# A helical minibinder against holo-[acyl-carrier-protein] synthase

The starting design is an 84-residue helical minibinder that rests against helices and loops of holo-[acyl-carrier-protein] synthase from Thiotrichales. All structures and mutation effects described here come from computation, and none is an experimental measurement.

Target sequence: MIIGIGIDIADQTRIRHGITKFSTRFLQRIFTPEEIASCQKYRDPTEHYAGKFAVKEALMKAIGAGLRQHVTFRDIEVLNAESGAPYITLYGIAKQIAEQRGVTHSHVSLSHSANIATAVVVLERLT

Starting design: MDTIDIDALTDEQIIQFAKLLYMQMGRLRVPDNEVFVEVKRELDKALDAGDVEKMRELLKFSQKNDDDLQDAFFLALFKWEQEQ

In silico complex, binder last:
């Protein structure tokens, strides 16, 4: 059973501006240390930050958190398997909401074109 | 453009932006910051009351003051520009 679906688009140009204006503190508020390490091994890490940001936003839409249910960006960790496929690990309030809604599996698709990252997240309950 | 003229926004735009700011403030991991907590509380009250002039005041304050408020403001502005 599909519990939720979310889509988001992130502009790399705006993410680059945030990094330039506010430095590594900005990144640390949004990304886990493991996510930062993963992105920083690329020549242009901004593309990869934009991808992870889009996945986090898509997850927040799929899980249906209300305005006052404070799912943080760091509650949603986006890393890559050996295959290169993205996967999500949930913590804190995001994990609690997912468990309350019976989510057993999450699926992520991420695509890049030009300066745009597009992410789709599907949350399902397998009985 | 990395700035926005809050005084140029309509009341409807202020409400929309205030909701975005409140949402981004809840999404950031902020260590002990009493100014951030107070502004977030006041913004919540203003949203509940429909107090647009208070929302405008808090948006202007957040744009110019405190590193944590400015981070949340930037993320709100980012989402605002995507939605326009």
């Amino acid at each position: 059973m599909i519990i939720g679906i979310g889509i988001d688009i992130a502009d790399q140009t705006r993410i680059r501006h945030g990094i330039t204006k506010f430095s590594t503190r900005f990144l640390q508020r949004i990304f886990t240390p493991e996510e930062i390490a993963s992105c920083q091994k690329y020549r242009d890490p901004t593309e990869h930050y934009a991808g992870k940001f889009a996945v986090k936003e898509a997850l927040m839409k799929a899980i249906g958190a209300g305005l006052r249910q404070h799912v943080t960006f760091r509650d949603i960790e986006v890393l890559n398997a050996e295959s290169g496929a993205p996967y999500i690990t949930l913590y804190g309030i995001a994990k609690q909401i997912a468990e309350q809604r019976g989510v057993t599996h999450s699926h992520v698709s991420l695509s890049h074109s030009a300066n745009i990252a597009t992410a789709v997240v599907v949350l399902e309950r397998l009985t | 453009m990395d700035t926005i003229d809050i005084d140029a926004l309509t009341d409807e735009q202020i409400i929309q932006f205030a909701k975005l700011l409140y949402m981004q403030m809840g999404r950031l991991r902020v260590p002990d910051n009493e100014v951030f907590v107070e502004v977030k509380r006041e913004l919540d009250k203003a949203l509940d009351a429909g107090d647009v002039e208070k929302m405008r005041e808090l948006l202007k304050f957040s744009q110019k003051n405190d590193d944590d408020l400015q981070d949340a403001f930037f993320l709100a502005l980012f989402k605002w520009e995507q939605e326009q």

Binder helix 4 lays F74, L75 and F78 across a hydrophobic patch that includes target F22, F26, F53 and F73, with charged residues along its rim. From helix 1, binder R27 reaches target E57, M60 and F73, while binder Y22 lies against the target loop carrying L67, R68 and H70. Helix 2 meets the same loop through binder K40, D44 and D48.

Each step makes one mutation in the parent sequence, meaning the best design so far, and is judged against that parent.

## The C-terminal end of helix 4

What does K79R, late in helix 4, do to the complex?

Predicted binding is improved. Binder K79 forms a salt bridge with target D8 but only rests against target E57, whereas arginine pairs with both acids. Its broad guanidinium group probably spans them more easily, although the like charge of target K61 stays close. Elsewhere, several contacts shift: binder D71, for example, gives up a salt bridge with target R29 and meets target F22. K79R is carried forward.

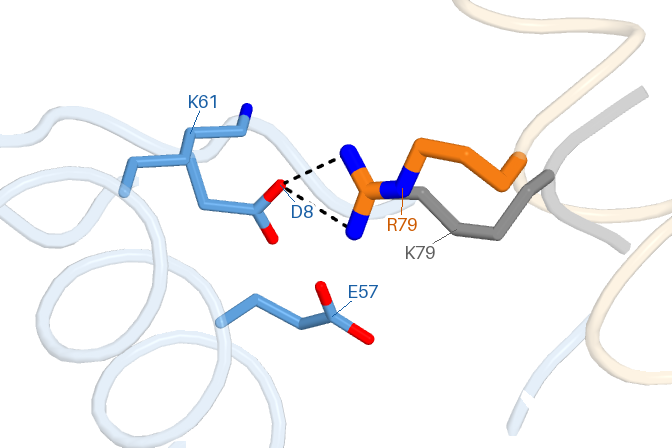
K79R is shown with the old side chain in gray, the new one in orange, and target D8, E57 and K61 in blue. In every panel, a dashed line is a polar contact in that particular model; a bond that most other predictions lack is treated as absent in the text.

Does it matter if E81D shortens a nearby acid on the same helix?

Predicted binding is unchanged. Aspartate keeps the salt bridge that glutamate makes with target R14 and also lies against that arginine, while binder D71 loses touch with target F22. Either length of acid seems able to supply the charge, and the parent sequence keeps E81.

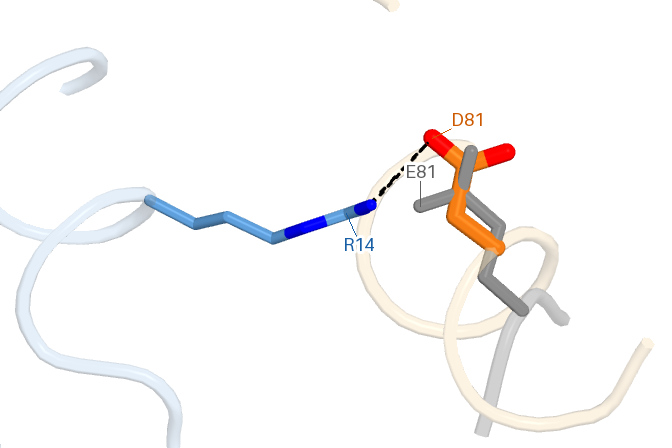
E81D is shown beside target R14.

What happens when F78M replaces a ring on helix 4 with a flexible chain?

The mutation is predicted to stabilize the complex. Phenylalanine contacts target A10, R14, I15 and F53, and in this model methionine retains only R14 and F53. Binder M23 also parts from target L67, and binder D71 from target F22. These losses do not explain the gain, though a flexible hydrophobic chain may fit with less strain. F78M joins the parent sequence.

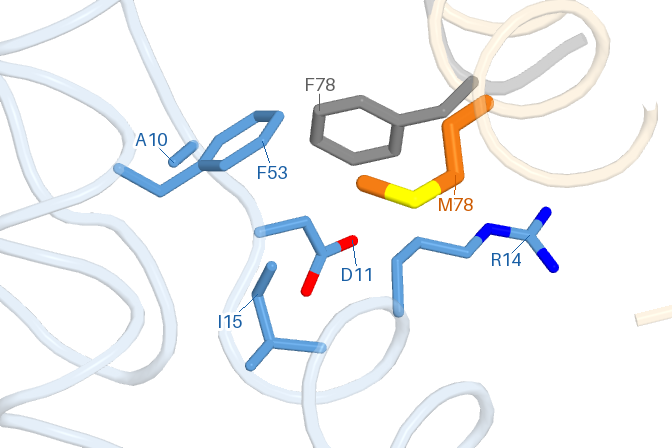
F78M is shown among target A10, D11, R14, I15 and F53.

## The hydrophobic patch and its borders

How does the loop after helix 1 respond to V30K?

Predicted binding is sharply reduced. Binder V30 only grazes target R29, but lysine presses against that arginine and brings a positive charge close to it. Repulsion is the likely cause. Binder L28 also loses contact with target R29, and binder L75 with target I30, and new polar contacts elsewhere evidently do not compensate. Valine stays.

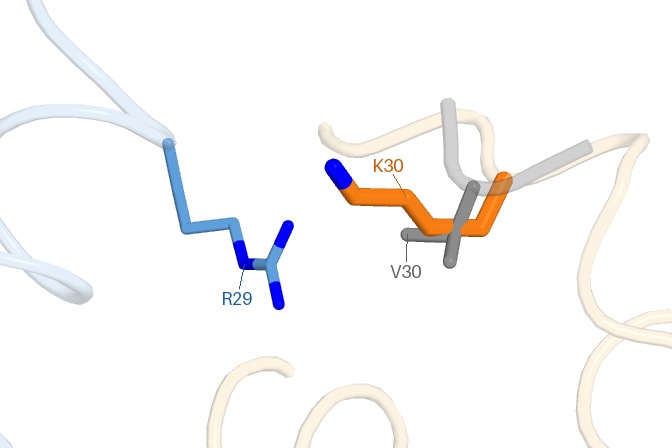
V30K is shown next to target R29.

What follows when L75F puts an aromatic ring in the middle of helix 4?

This step is predicted to destabilize the complex greatly. Leucine touches target F26, I30, F53 and F73, whereas phenylalanine reaches only F26 and I30. Binder D71 regains a salt bridge with target R29, to little apparent benefit. The branched leucine probably fits a hollow that a rigid, flat ring cannot, so being hydrophobic is not enough here. The parent sequence retains L75.

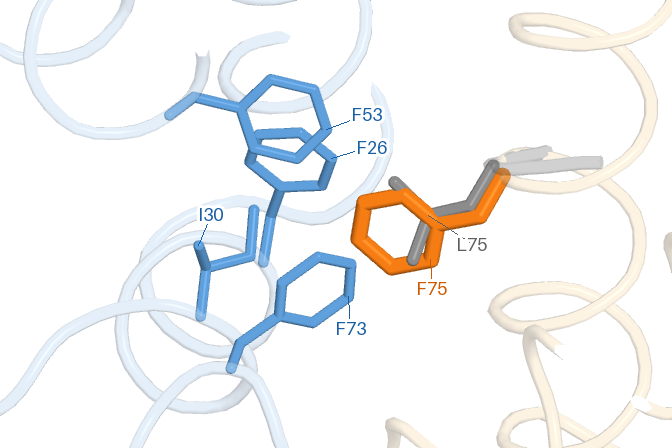
L75F is shown with target F26, I30, F53 and F73.

And what of an aromatic ring on helix 1, with Q24Y?

Here predicted binding is improved. Glutamine hardly reaches target E57 and F73, while tyrosine lies against both and forms a hydrogen bond to E57. Binder D71 also gains contact with target F26. A ring tipped with a hydroxyl seems well suited to this border between an aromatic surface and an acid. Q24Y is carried forward.

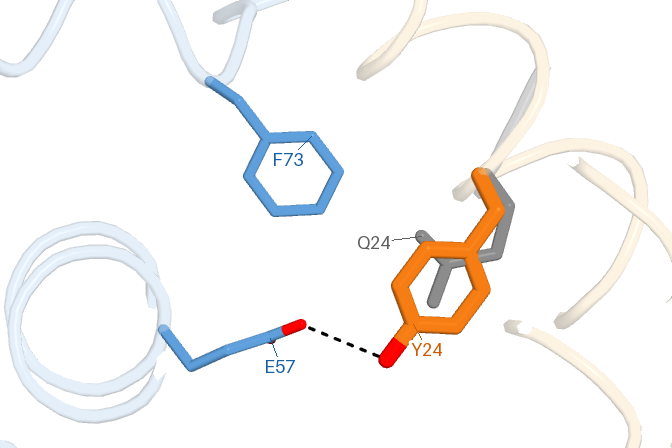
Q24Y is shown with target E57 and F73.

## Helix 1 and the target loop

What is the effect of Y22D, which trades a helix 1 ring for a short acid?

It reduces predicted binding. Tyrosine stretches across target L67, R68 and H70, but aspartate only brushes H70 and makes no salt bridge with R68. Binder L75 also loses its contact with target F73. The loss of broad coverage of the loop is the likely cost, and Y22 stays.

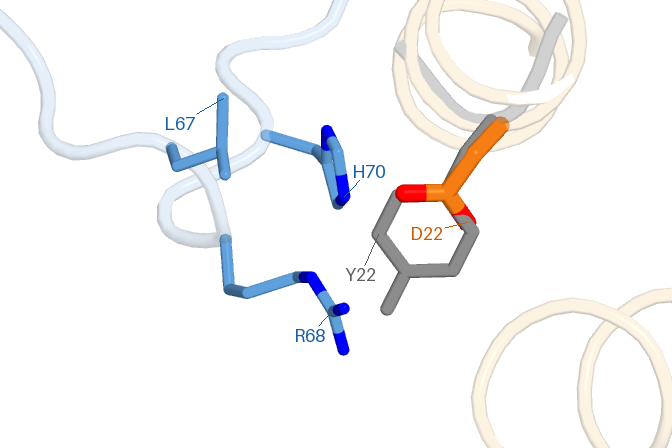
Y22D is shown facing target L67, R68 and H70.

How does a small, neutral residue fare at the same position, with Y22S?

Serine is also predicted to destabilize the complex. It makes no lasting contact with the target, binder K40 loses its hydrogen bond to target H70, and binder D71 separates from target F26. Since an acid and a neutral residue both fall short, the missing ring is a better explanation than charge. The parent sequence keeps its tyrosine.

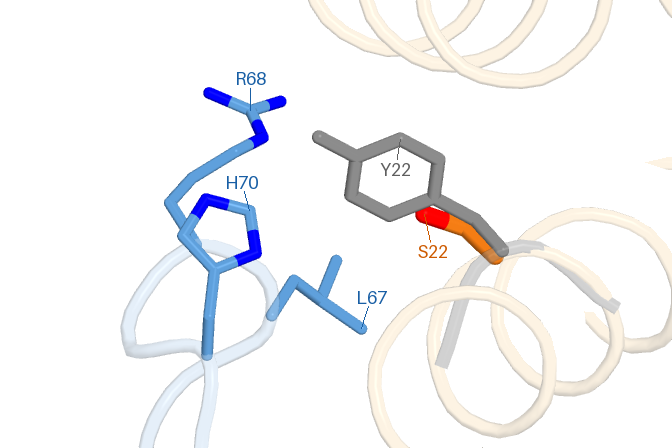
Y22S is shown near target L67, R68 and H70.

## Polar positions along helix 4

What comes of D71I, which exchanges a charge on helix 4 for a branched hydrocarbon?

The complex is predicted to be more stable. In the parent sequence, aspartate forms a salt bridge with target R25 but also sits against the rings of target F22 and F26. Isoleucine gives up the salt bridge while touching all of these residues, and binder Q70 gains contact with target F22. Aromatic neighbors probably suit a nonpolar side chain better than a carboxylate, which is costly to remove from water. D71I enters the parent sequence.

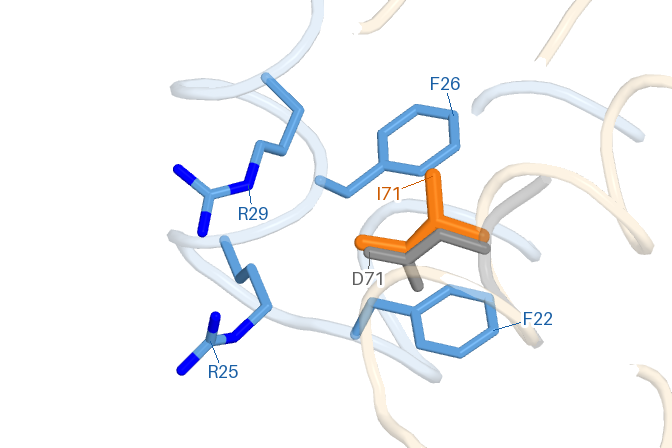
D71I is shown with target F22, R25, F26 and R29.

Does adding a charge near the end of helix 4, with Q82E, make a difference?

Predicted binding stays about the same. Glutamine donates a hydrogen bond to the backbone of target I9, and glutamate exchanges this for a salt bridge with target R14. Binder M78, which touches target I15 in the current parent, loses that contact. The gains and losses appear to cancel, so Q82 remains.

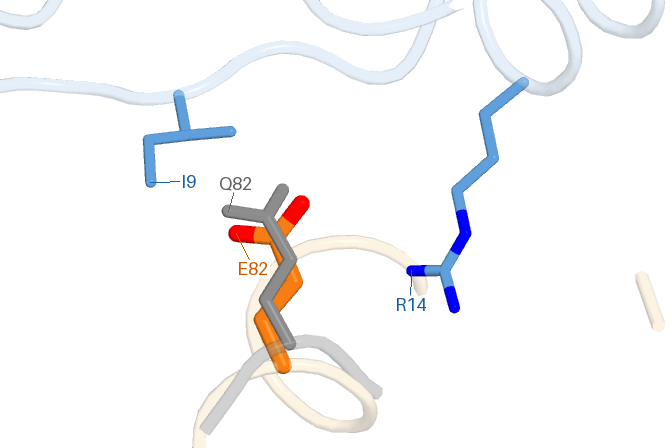
Q82E is shown with target I9 and R14.

## Around target L67 and R68

What happens when D48Q removes a charge from helix 2?

The step leaves predicted binding unchanged. The aspartate's salt bridge with target R68 gives way to a glancing contact from glutamine. That pairing may be worth little, perhaps because binder D44 also engages R68. The mutation is not kept.

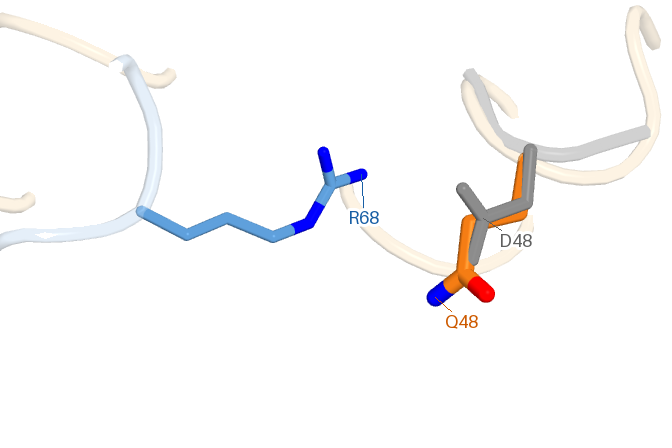
D48Q is shown beside target R68.

And if the same position becomes smaller, with D48S?

Again, predicted binding holds level. Serine makes a hydrogen bond with target R68 in place of the salt bridge. Taken with the glutamine variant, this suggests that binder position 48 does not need a negative charge. The parent sequence continues with D48.

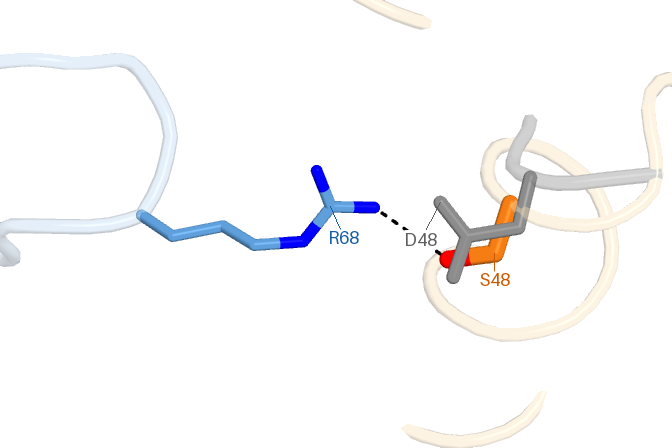
D48S is shown next to target R68.

What does K19G, which removes a side chain from helix 1, do?

It is predicted neither to stabilize nor to destabilize the complex. Lysine and glycine both merely skim target L67, so there seems to be little interaction to lose. Glycine generally makes a helix less stable, but no penalty is evident in this comparison. K19 stays.

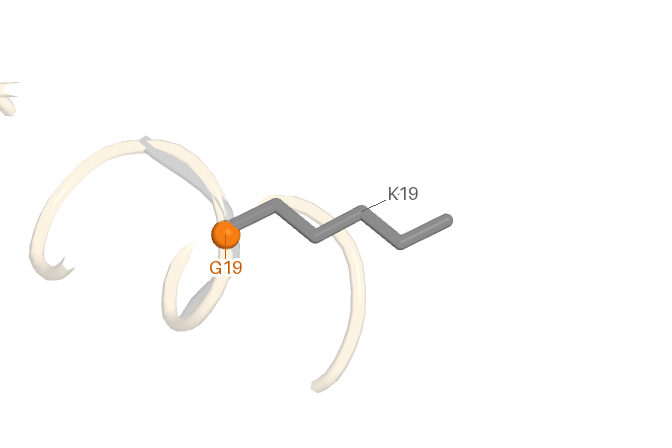
K19G is shown with no target residue close enough to be drawn.

## The binder loop and the flanking helices

How does R29K, in the binder loop after helix 1, affect the complex?

Predicted binding is essentially unchanged. In the parent sequence, binder R29 hydrogen-bonds to the backbone of target H70, leans on target T72 and forms a salt bridge with target D75. Lysine keeps only the T72 contact and adds a backbone-mediated hydrogen bond with target R74. The arginine's particular contacts appear replaceable, but the mutation is not adopted.

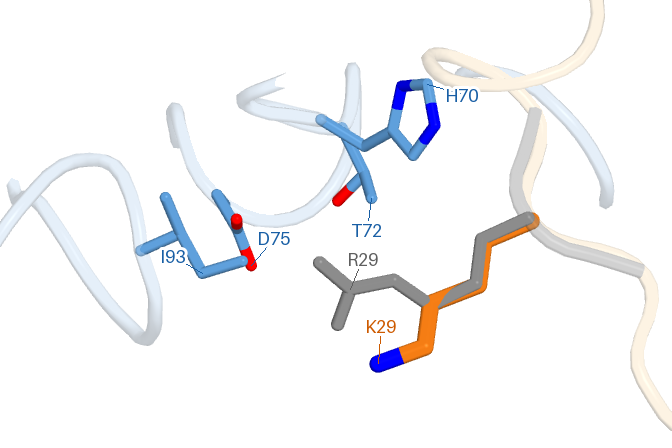
Binder R29K is shown with target H70, T72, D75 and I93.

What if R29G takes that side chain away altogether?

There is little change in predicted binding. The arginine's contacts disappear, and binder V30 and D67 lose their contacts with target R29 and R25, respectively. In return, the backbone at binder L28 and G29 hydrogen-bonds to target R29, and binder P31 settles against it. The loop may compensate by using its main chain. The parent sequence stays as it is.

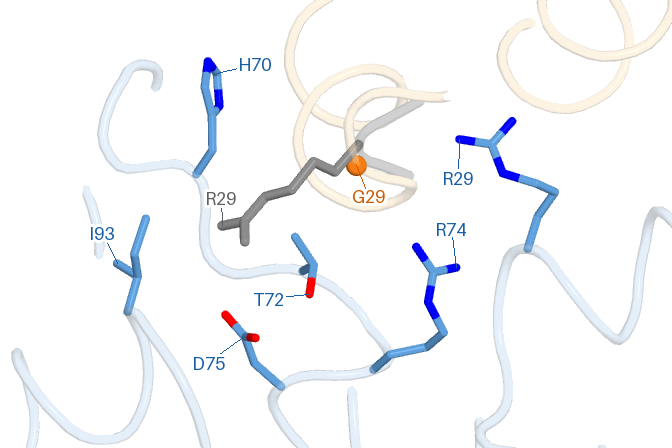
Binder R29G is shown with target R29, H70, T72, R74, D75 and I93.

What does a hydroxyl contribute when F74Y adds one to helix 4?

Predicted binding is about the same. Both rings lie against target H17, G18, F22 and F26, and tyrosine replaces the phenylalanine's contact with target R14 by a hydrogen bond to its backbone. The shared ring probably does the work, while the new bond may only repay the cost of taking the hydroxyl out of water. F74 is retained.

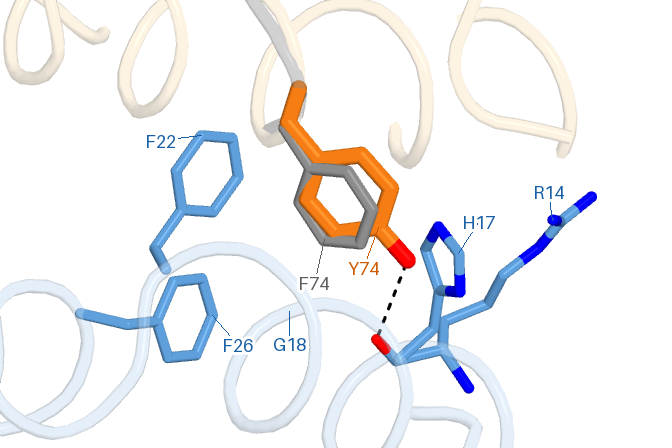
F74Y is shown among target R14, H17, G18, F22 and F26.

Back in the binder loop, how does an aromatic residue fare with R29Y?

The predicted stability of the complex is unchanged. Tyrosine leaves the arginine's partners for target R29 and R74, and its backbone hydrogen-bonds to that of target R29. Binder D68 gains a contact with target R29 as binder V30 loses one, and binder K40 loses its hydrogen bond to target H70. Very different residues seem to find equivalent arrangements here, so the parent sequence keeps arginine.

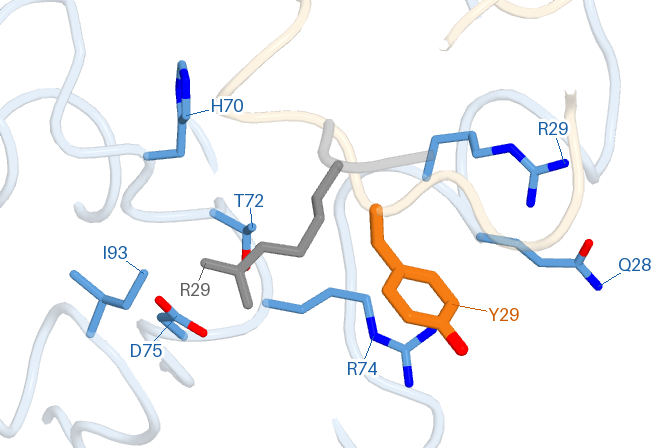
Binder R29Y is shown with target residues including R29, H70, T72, R74 and D75.

What results when D44L puts a hydrophobic residue on helix 2?

Predicted binding remains level. Leucine gives up the aspartate's salt bridge and scarcely reaches target R68, which also slips away from binder Y22. As at binder position 48, an individual charge pair with this arginine appears dispensable. D44L is not carried forward.

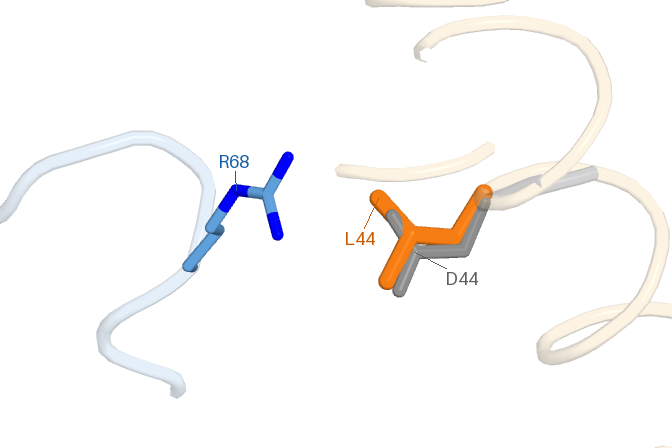
D44L is shown beside target R68.

## The interface as a whole

The best design of the series combines Q24Y, D71I, F78M and K79R, and its predicted binding is greatly improved over that of the starting design.

Final design: MDTIDIDALTDEQIIQFAKLLYMYMGRLRVPDNEVFVEVKRELDKALDAGDVEKMRELLKFSQKNDDDLQIAFFLALMRWEQEQ

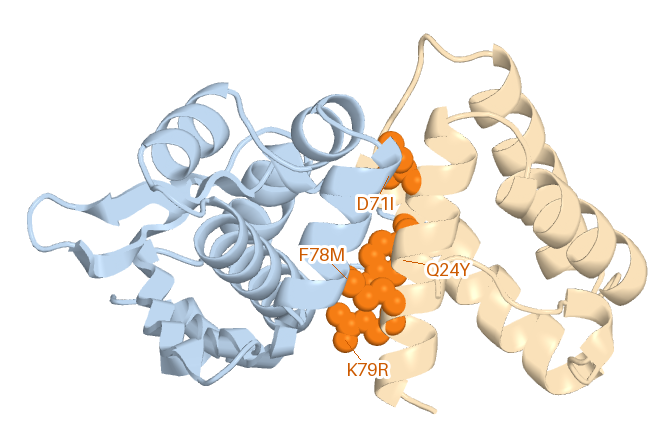
The whole final complex is shown with the target in pale blue, the binder in pale orange, and the side chains that differ from the start as orange spheres.

The predictions favor a well-fitted hydrophobic face on binder helix 4: isoleucine at 71, phenylalanine or tyrosine at 74, leucine at 75 and methionine at 78. Beside it, they favor arginine at 79 to span target D8 and E57. On helix 1, they favor tyrosine at 22 to cover the target loop and at 24 to meet target E57 and F73. Binder R27 also sits firmly in the modelled interface, though it is untested.

Binder positions 19, 29, 44, 48, 81 and 82 tolerate the mutations tried, at least one at a time. The predictions argue against a small polar residue at binder position 22 and, most strongly, against phenylalanine at 75 or a positive charge at 30, next to target R29.